# A nanobody against a YgiT-type zinc finger protein

One glutamate stands out in this site: it sits on a strand, where side chains from the nanobody's CDR1 and CDR3 loops converge on it. It belongs to the target, a bacterial YgiT-type zinc finger domain-containing protein. All structures and binding effects described here come from computation, not measurement.

Target sequence: MKPTDPASCPLCGGRQESGTTTFTAELGFGVVVIRNVPARICQQCGEAWIDDAVAEALERRVNDARVQRQQVAVFAM

Starting nanobody: QVQLQESGGGLVQAGGSLRLSCAASGRTSSISSMGWFRQAPGKEREFVAAVNIIYGRTYNADSVKGRFTISRDNAKNTVSLQMNSLKPEDTAVYYCAAVVRDIRTGSQEIYWGQGTQVTVSS

The predicted pose of the binder on its target:
């Protein structure tokens, strides 16, 4: 594990590569699916890591769907 | 907001086997991965094995490949580490870890257990 390398996976220390992931949020009354979410994909453990700016964008999309009470919402980034 | 409880550690002779378990409690629906790390005295903590909870894929460090198997019990938010062909070099405190993804924002956080001692005698 490379403890100080910012490109290292926070869980396992493995090498990360740029990629995308699918994010799903369950609202109870509906579901939001957001495709093509930019992420760093750990090549050792497979976990997808999302930057804070991307996470903020996801939160905005989910909150919009919640306020509008959408039963199914699918977005792409 | 996630608590992890390890069990199954102990003393075993070289060549023997142990099975570790880690039970997650609290807000467990947001766990995306679980795994095991270990730390021997005077050494840095090192990755042992992990499982992606969503897809079920497992990953092992090269040093334990073929000897250790991580598995998941879907019904109980529990992961286990089957450790076979144990060597004195496997002696360490073994820690369970979980990656929690906030479903509102996608933000991630790692939670750690308190550890369980594994001692392999020659």
């Amino acid at each position: 594990m490379k403890p100080t390398d910012p490109a290292s996976c926070p869980l396992c220390g493995g090498r990360q590569e740029s990629g995308t992931t699918t994010f799903t949020a369950e609202l109870g009354f509906g579901v939001v699916v957001i495709r093509n979410v930019p992420a760093r994909i750990c090549q050792q453990c497979g976990e997808a890591w999302i930057d804070d700016a991307v996470a903020e964008a996801l939160e905005r999309r989910v909150n919009d769907a919640r306020v509008q009470r959408q039963q199914v919402a699918v977005f792409a980034m | 907001q996630v608590q992890l409880q390890e069990s199954g550690g102990g003393l075993v002779q070289a060549g023997g086997s142990l099975r570790l378990s880690c039970a997650a409690s609290g807000r467990t629906s947001s766990i995306s991965s679980m795994g095991w790390f270990r730390q021997a005295p005077g050494k840095e903590r090192e990755f042992v094995a992990a499982v992606n909870i969503i897809y079920g894929r497992t990953y092992n460090a090269d040093s334990v490949k073929g000897r250790f198997t991580i598995s998941r019990d879907n019904a109980k938010n529990t992961v286990s580490l089957q450790m076979n062909s144990l060597k004195p070099e496997d002696t360490a405190v073994y820690y369970c870890a979980a990656v929690v993804r906030d479903i509102r924002t996608g933000s991630q956080e790692i939670y750690w257990g308190q550890g369980t001692q594994v001692t392999v005698s020659s």

Numbering is sequential along each chain and follows no antibody scheme. The glutamate is target E47, which accepts hydrogen bonds from binder S32, S33 and Q108 and forms a salt bridge with binder R101. Around it, the nanobody covers target L11, C12, W49 and the Q44–G46 segment. Each round mutates the working design, the best-ranked sequence so far.

## The CDR3 edge and the surroundings of target E47

Round 1 tries S107D in CDR3, and the ranking stays about level. The serine has no lasting contact, while the aspartate lies near the like charge of target D52. Any repulsion seems to cost little, and the mutation is not kept.

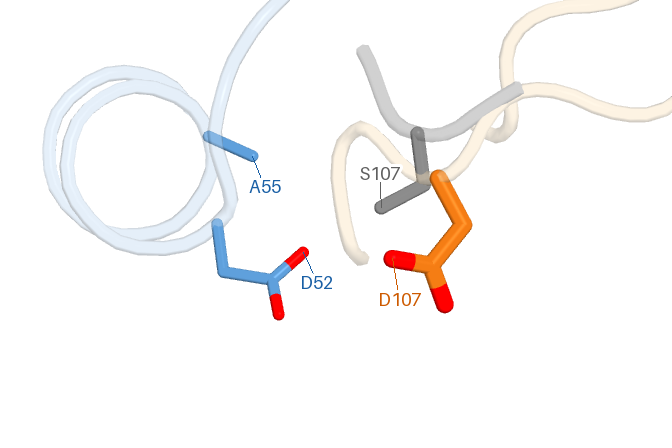
S107D is shown near target D52 and A55, with the old side chain gray, the new one orange and target residues blue. These views use one predicted model apiece and draw its polar contacts as dashes; the text follows the consensus of the predictions, so the two can differ.

In round 2, S33K in CDR1 ranks worse and is dropped. Serine hydrogen-bonds to target E47, whereas the lysine variant cannot be placed reliably. A long side chain may fit poorly here despite its complementary charge.

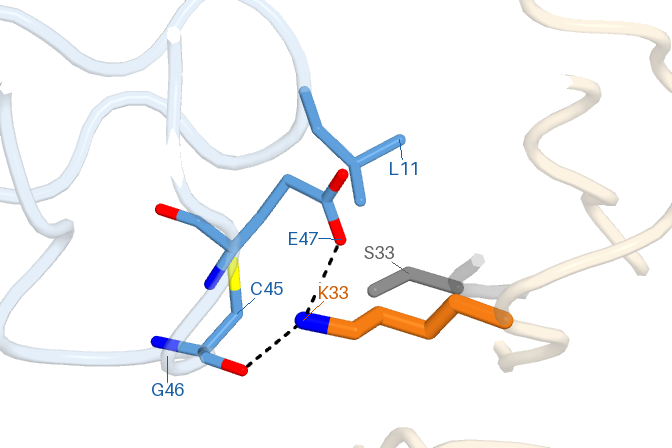
S33K is shown with target L11, C45, G46 and E47.

With S107K in round 3, the modelled interaction gets much stronger, and this becomes the working design. Lysine only grazes target A55, so direct contacts do not explain the gain. Longer-range attraction to the acidic helix bearing target D52, E56 and E59 is one possibility.

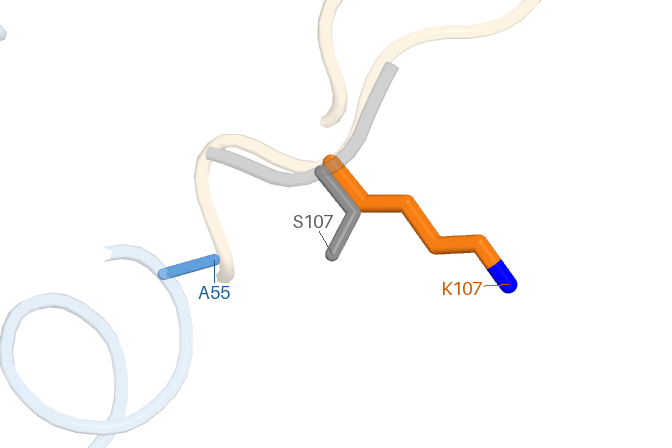
S107K appears beside target A55.

Round 4 puts Y55E into CDR2 and ranks about the same, so tyrosine stays. It has no steady partner, while the glutamate brushes target G46. Binder N52 also gains a hydrogen bond to that glycine's backbone, without evident benefit.

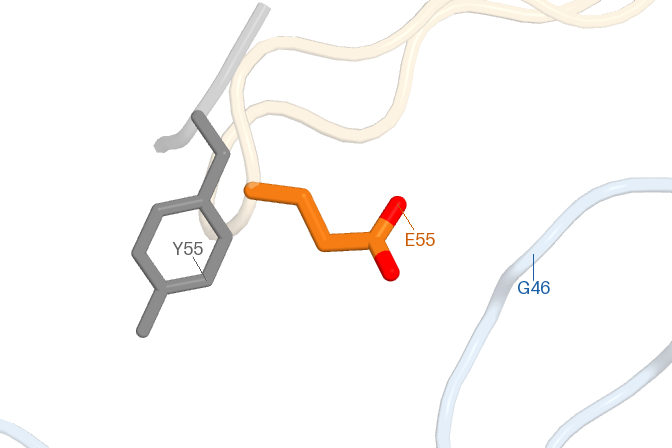
Y55E is shown near target G46, with the old binder overlaid on the new pose.

S33T, in round 5, ranks better and is carried forward. Threonine preserves the hydrogen bond to target E47, and binder A50 now rests against target C45. The added methyl group may improve local packing while leaving the hydroxyl in place.

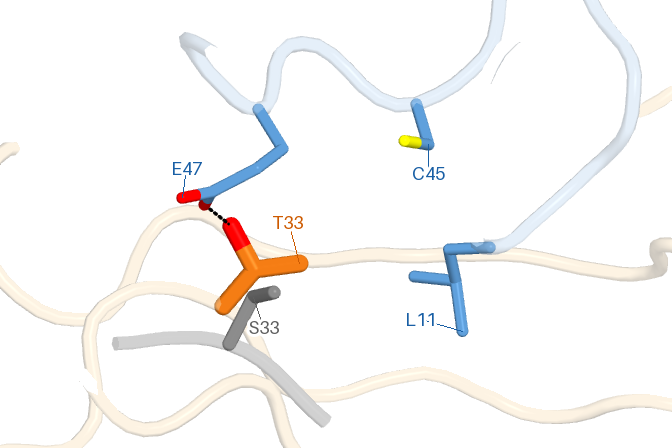
S33T is shown among target L11, C45 and E47.

## CDR2 and the CDR3 face toward the target helix

Round 6 combines Y59V in CDR2 with D102Y and I103V in CDR3; the modelled interaction gets much weaker, and all are discarded. Binder Y59 spans target Q44, C45 and G46, but valine misses the glycine. Positions 102 and 103 only skim the area around target F23, before and after. Losing the tyrosine's broad ring is a plausible cause, though it is not isolated.

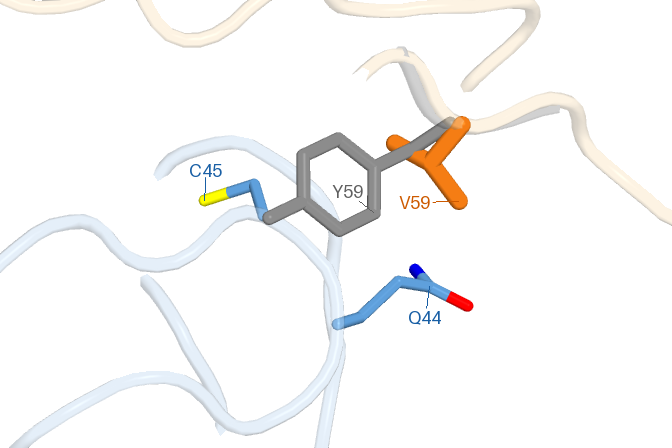
Y59V is shown against target Q44 and C45, with the old binder overlaid on the new pose.

Round 7 pairs I103L with G106F in CDR3 and ranks better, so both enter the working design. Position 103 gives up its faint contacts. At 106, glycine's slight touch on target F23, I50 and L58 gives way to a ring lying against target A55, L58, E59 and V62. Covering this largely nonpolar helix face probably helps, although the leucine may contribute too.

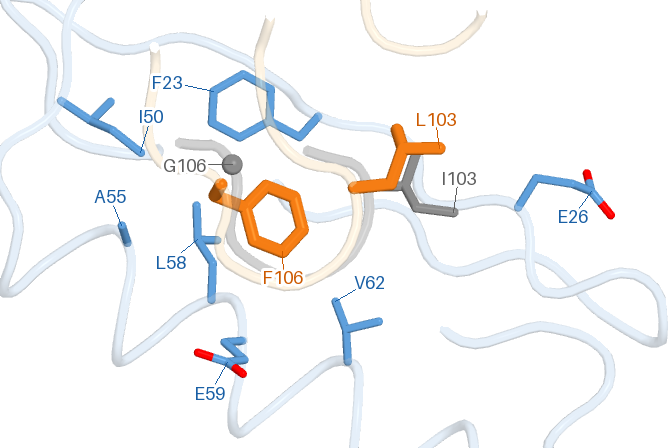
G106F and I103L are shown with target residues including F23, A55, L58, E59 and V62.

I53F and Y55E, both in CDR2, leave the ranking essentially unchanged in round 8 and are not adopted. Neither position holds a steady contact before or after. The bond from binder N52 to the target G46 backbone reappears, again with no clear advantage.

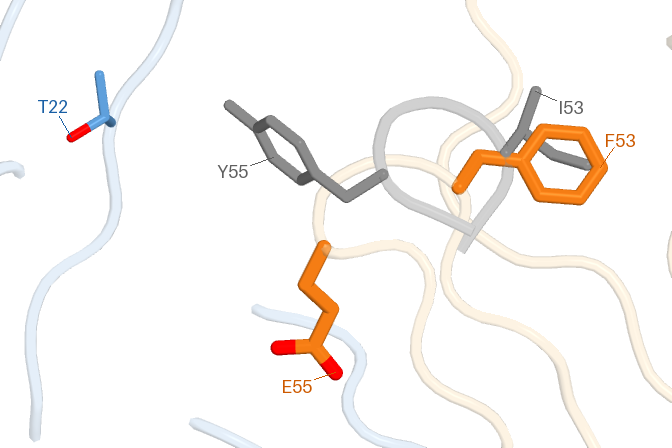
Y55E and I53F are shown with target T22.

Round 9 makes R101K, F106G and I110V in CDR3, and the design ranks far worse. Lysine loses the arginine's salt bridge to target E47, backbone hydrogen bond to target A48 and packing against target F23. Glycine gives up the ring's helix contacts, and valine reaches only target L11, where isoleucine also covers P10 and W49. Binder T105 meets target E59 and binder K107 pairs with target D52, without making up the difference. The set is rejected, and any of its mutations could be responsible.

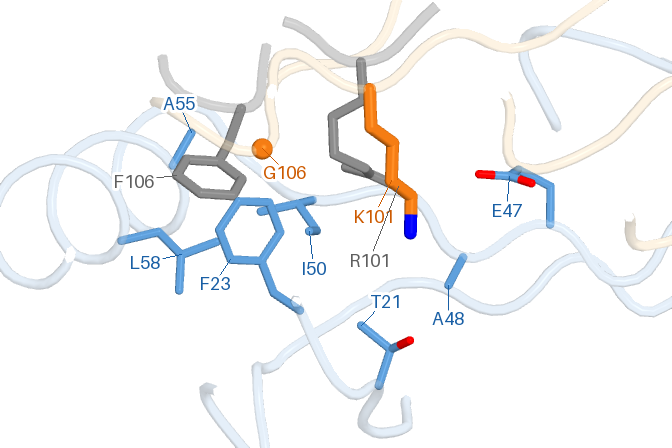
F106G and R101K are shown with target residues including F23, E47, A48 and L58.

## The target segment from Q44 to E47

In round 10, Y59W weakens the modelled interaction, so tyrosine remains. Tryptophan covers the same target residues, Q44 to G46, but binder R101 loses its salt bridge to target E47. The bulkier ring may shift the nanobody enough to disturb that pairing.

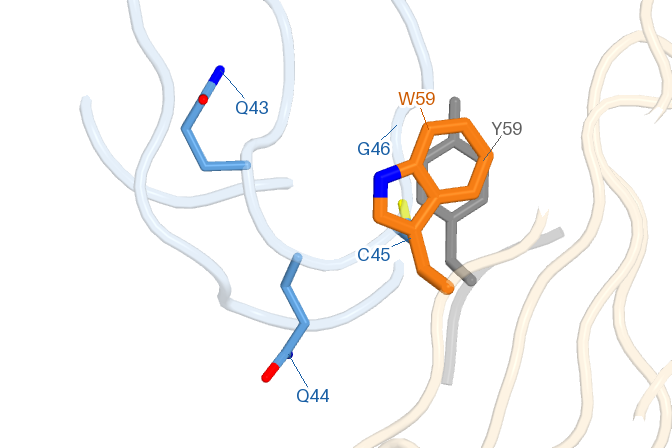
Y59W is shown along target Q43, Q44, C45 and G46.

T33S with Y59I ranks worse in round 11, and neither is kept. Serine still bonds to target E47, while isoleucine retains target Q44 and C45 but not G46. Binder F47 and A50 come away from target C45, and binder W112 from target L11, although binder K107 gains a salt bridge to target E56. Since round 5 favors threonine, its reversal may explain some or all of the decline.

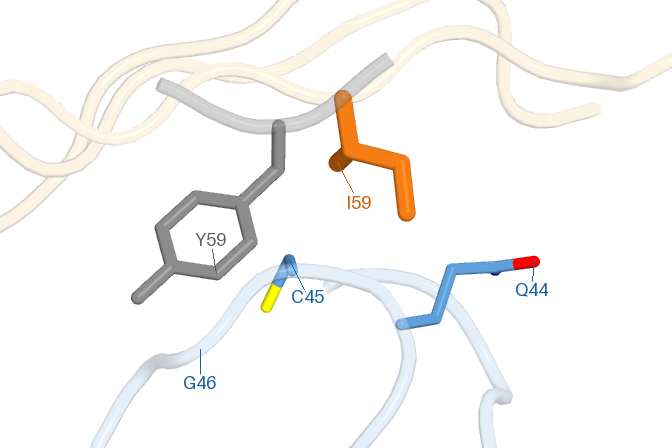
Y59I is shown beside target Q44, C45 and G46.

Round 12 brings together Y59A, A97V and I110V, giving a weaker modelled interaction and no change to the working design. Alanine keeps only target Q44. In CDR3, V97 packs more fully against target L11, but V110 merely grazes target L11 and W49. Binder F37, F47 and A50 lose contacts with the target's cysteines. The thinner packing apparently outweighs new contacts made by binder T33, T105 and K107.

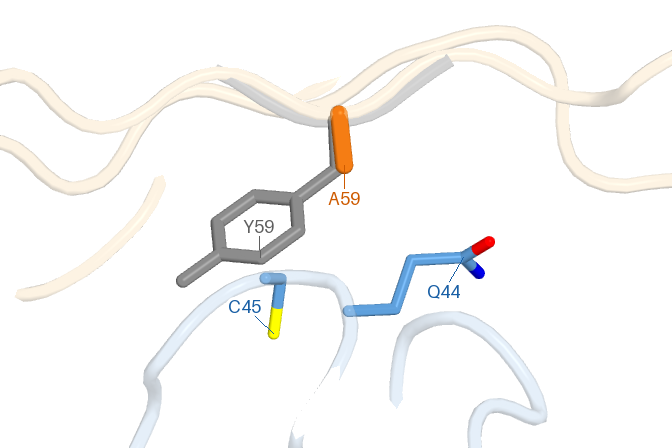
Y59A is shown near target Q44 and C45, with the old binder overlaid on the new pose.

Round 13 tests T33R, which ranks far worse and is set aside. In place of threonine's hydrogen bond, arginine makes a salt bridge to target E47 and bonds to the backbone of target C45 and G46, while binder A50 loses touch with C45. These mostly attractive contacts do not explain so large a drop. Taken with the lysine result, it suggests that position 33 suits only a small side chain.

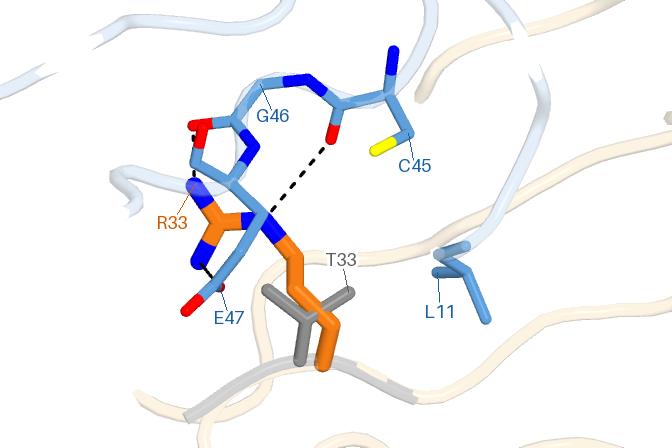
T33R is shown among target L11, C45, G46 and E47.

## The outer loops and the helix patch

In round 14, S30G in CDR1 with I53F and I54A in CDR2 strengthens the modelled interaction, and all three are carried forward. None of these positions has a steady target contact in either form, though binder T105 now lies against target E59. An indirect effect on loop shape is possible, but no single mutation can take the credit.

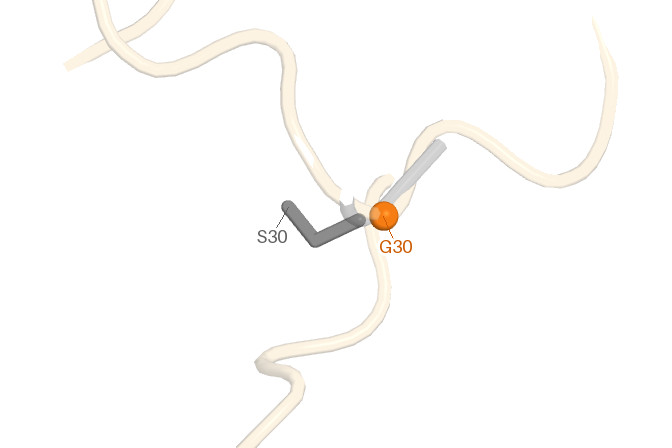
S30G is shown with no target residue close enough to draw.

Round 15 couples N52Y in CDR2 with F106V; the pair ranks far worse and is dropped. Asparagine only brushes target G46, whereas tyrosine presses against target E47. Valine keeps the ring's contacts with target F23, A55 and L58 but misses E59 and V62, and binder R104 loses its salt bridge to target E59. Reduced helix coverage and crowding at the central glutamate could each matter.

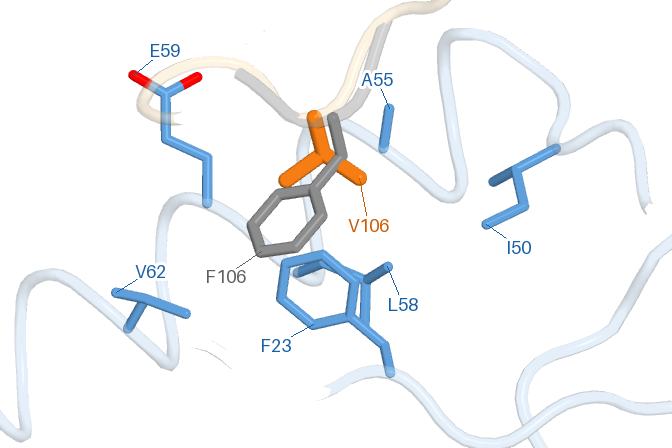
F106V is shown with target F23, I50, A55, L58, E59 and V62.

F106L alone, in round 16, makes the modelled interaction weaker, so phenylalanine stays. Leucine holds target F23, L58 and E59 but not A55 or V62. Binder R101 also loses its bonds to target E47 and A48, while binder K107 gains contact with target D52. The ring appears to fill this patch better and may help position the rest of CDR3.

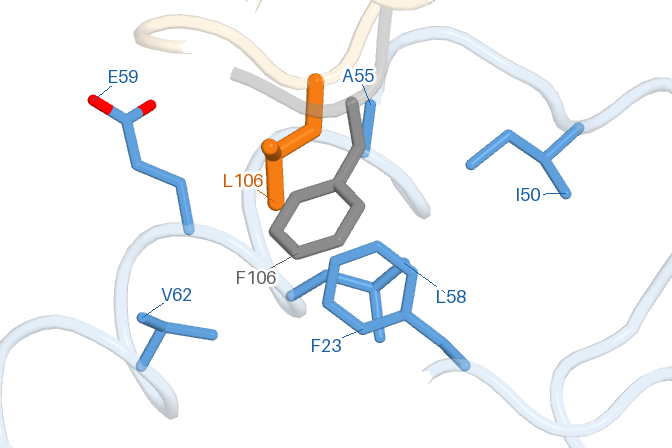
F106L is shown facing target F23, I50, A55, L58, E59 and V62.

Round 17 introduces G56D in CDR2, with no appreciable change in rank, and it is not retained. Neither glycine nor aspartate engages the target steadily, which may be why the added charge is tolerated.

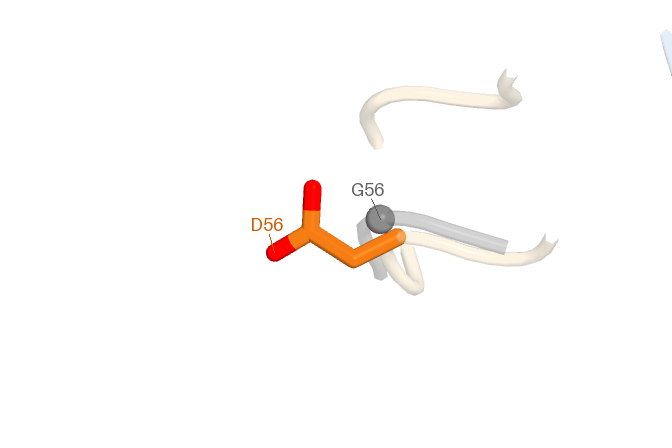
G56D is shown with no target residue near enough to include.

## The interface as a whole

The best design is the one from round 14, which ranks far better than the start and has a confidently predicted interface. It carries S30G, S33T, I53F, I54A, I103L, G106F and S107K.

Final nanobody: QVQLQESGGGLVQAGGSLRLSCAASGRTSGISTMGWFRQAPGKEREFVAAVNFAYGRTYNADSVKGRFTISRDNAKNTVSLQMNSLKPEDTAVYYCAAVVRDLRTFKQEIYWGQGTQVTVSS

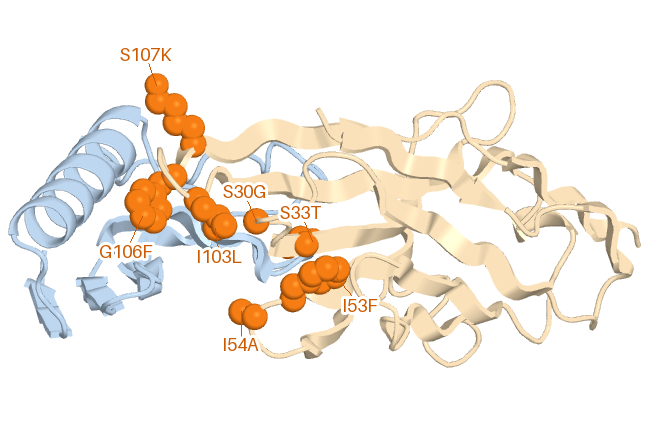
The final complex is shown with the target pale blue, the binder pale orange and side chains that differ from the start as orange spheres.

The predictions favor a binder that surrounds target E47 with hydrogen bonds from S32, T33 and Q108 and a salt bridge from R101, with the latter two also bonding to the target backbone. Position 33 does best with a small hydroxyl side chain, threonine ahead of serine. Binder F37, F47, A50, V99, I110 and W112 supply nonpolar packing across target L11, C12, C45 and W49, though none is tested alone.

On the flanks, the models prefer tyrosine at binder position 59 to span target Q44–G46, phenylalanine at 106 to cover target F23 and the helix, and lysine at 107 near that helix's acidic residues. They argue against long basic side chains at 33, tryptophan at 59 and smaller residues at 106. Shortening binder Y59, R101 or I110 also looks unfavorable, although that evidence comes only from combined mutations.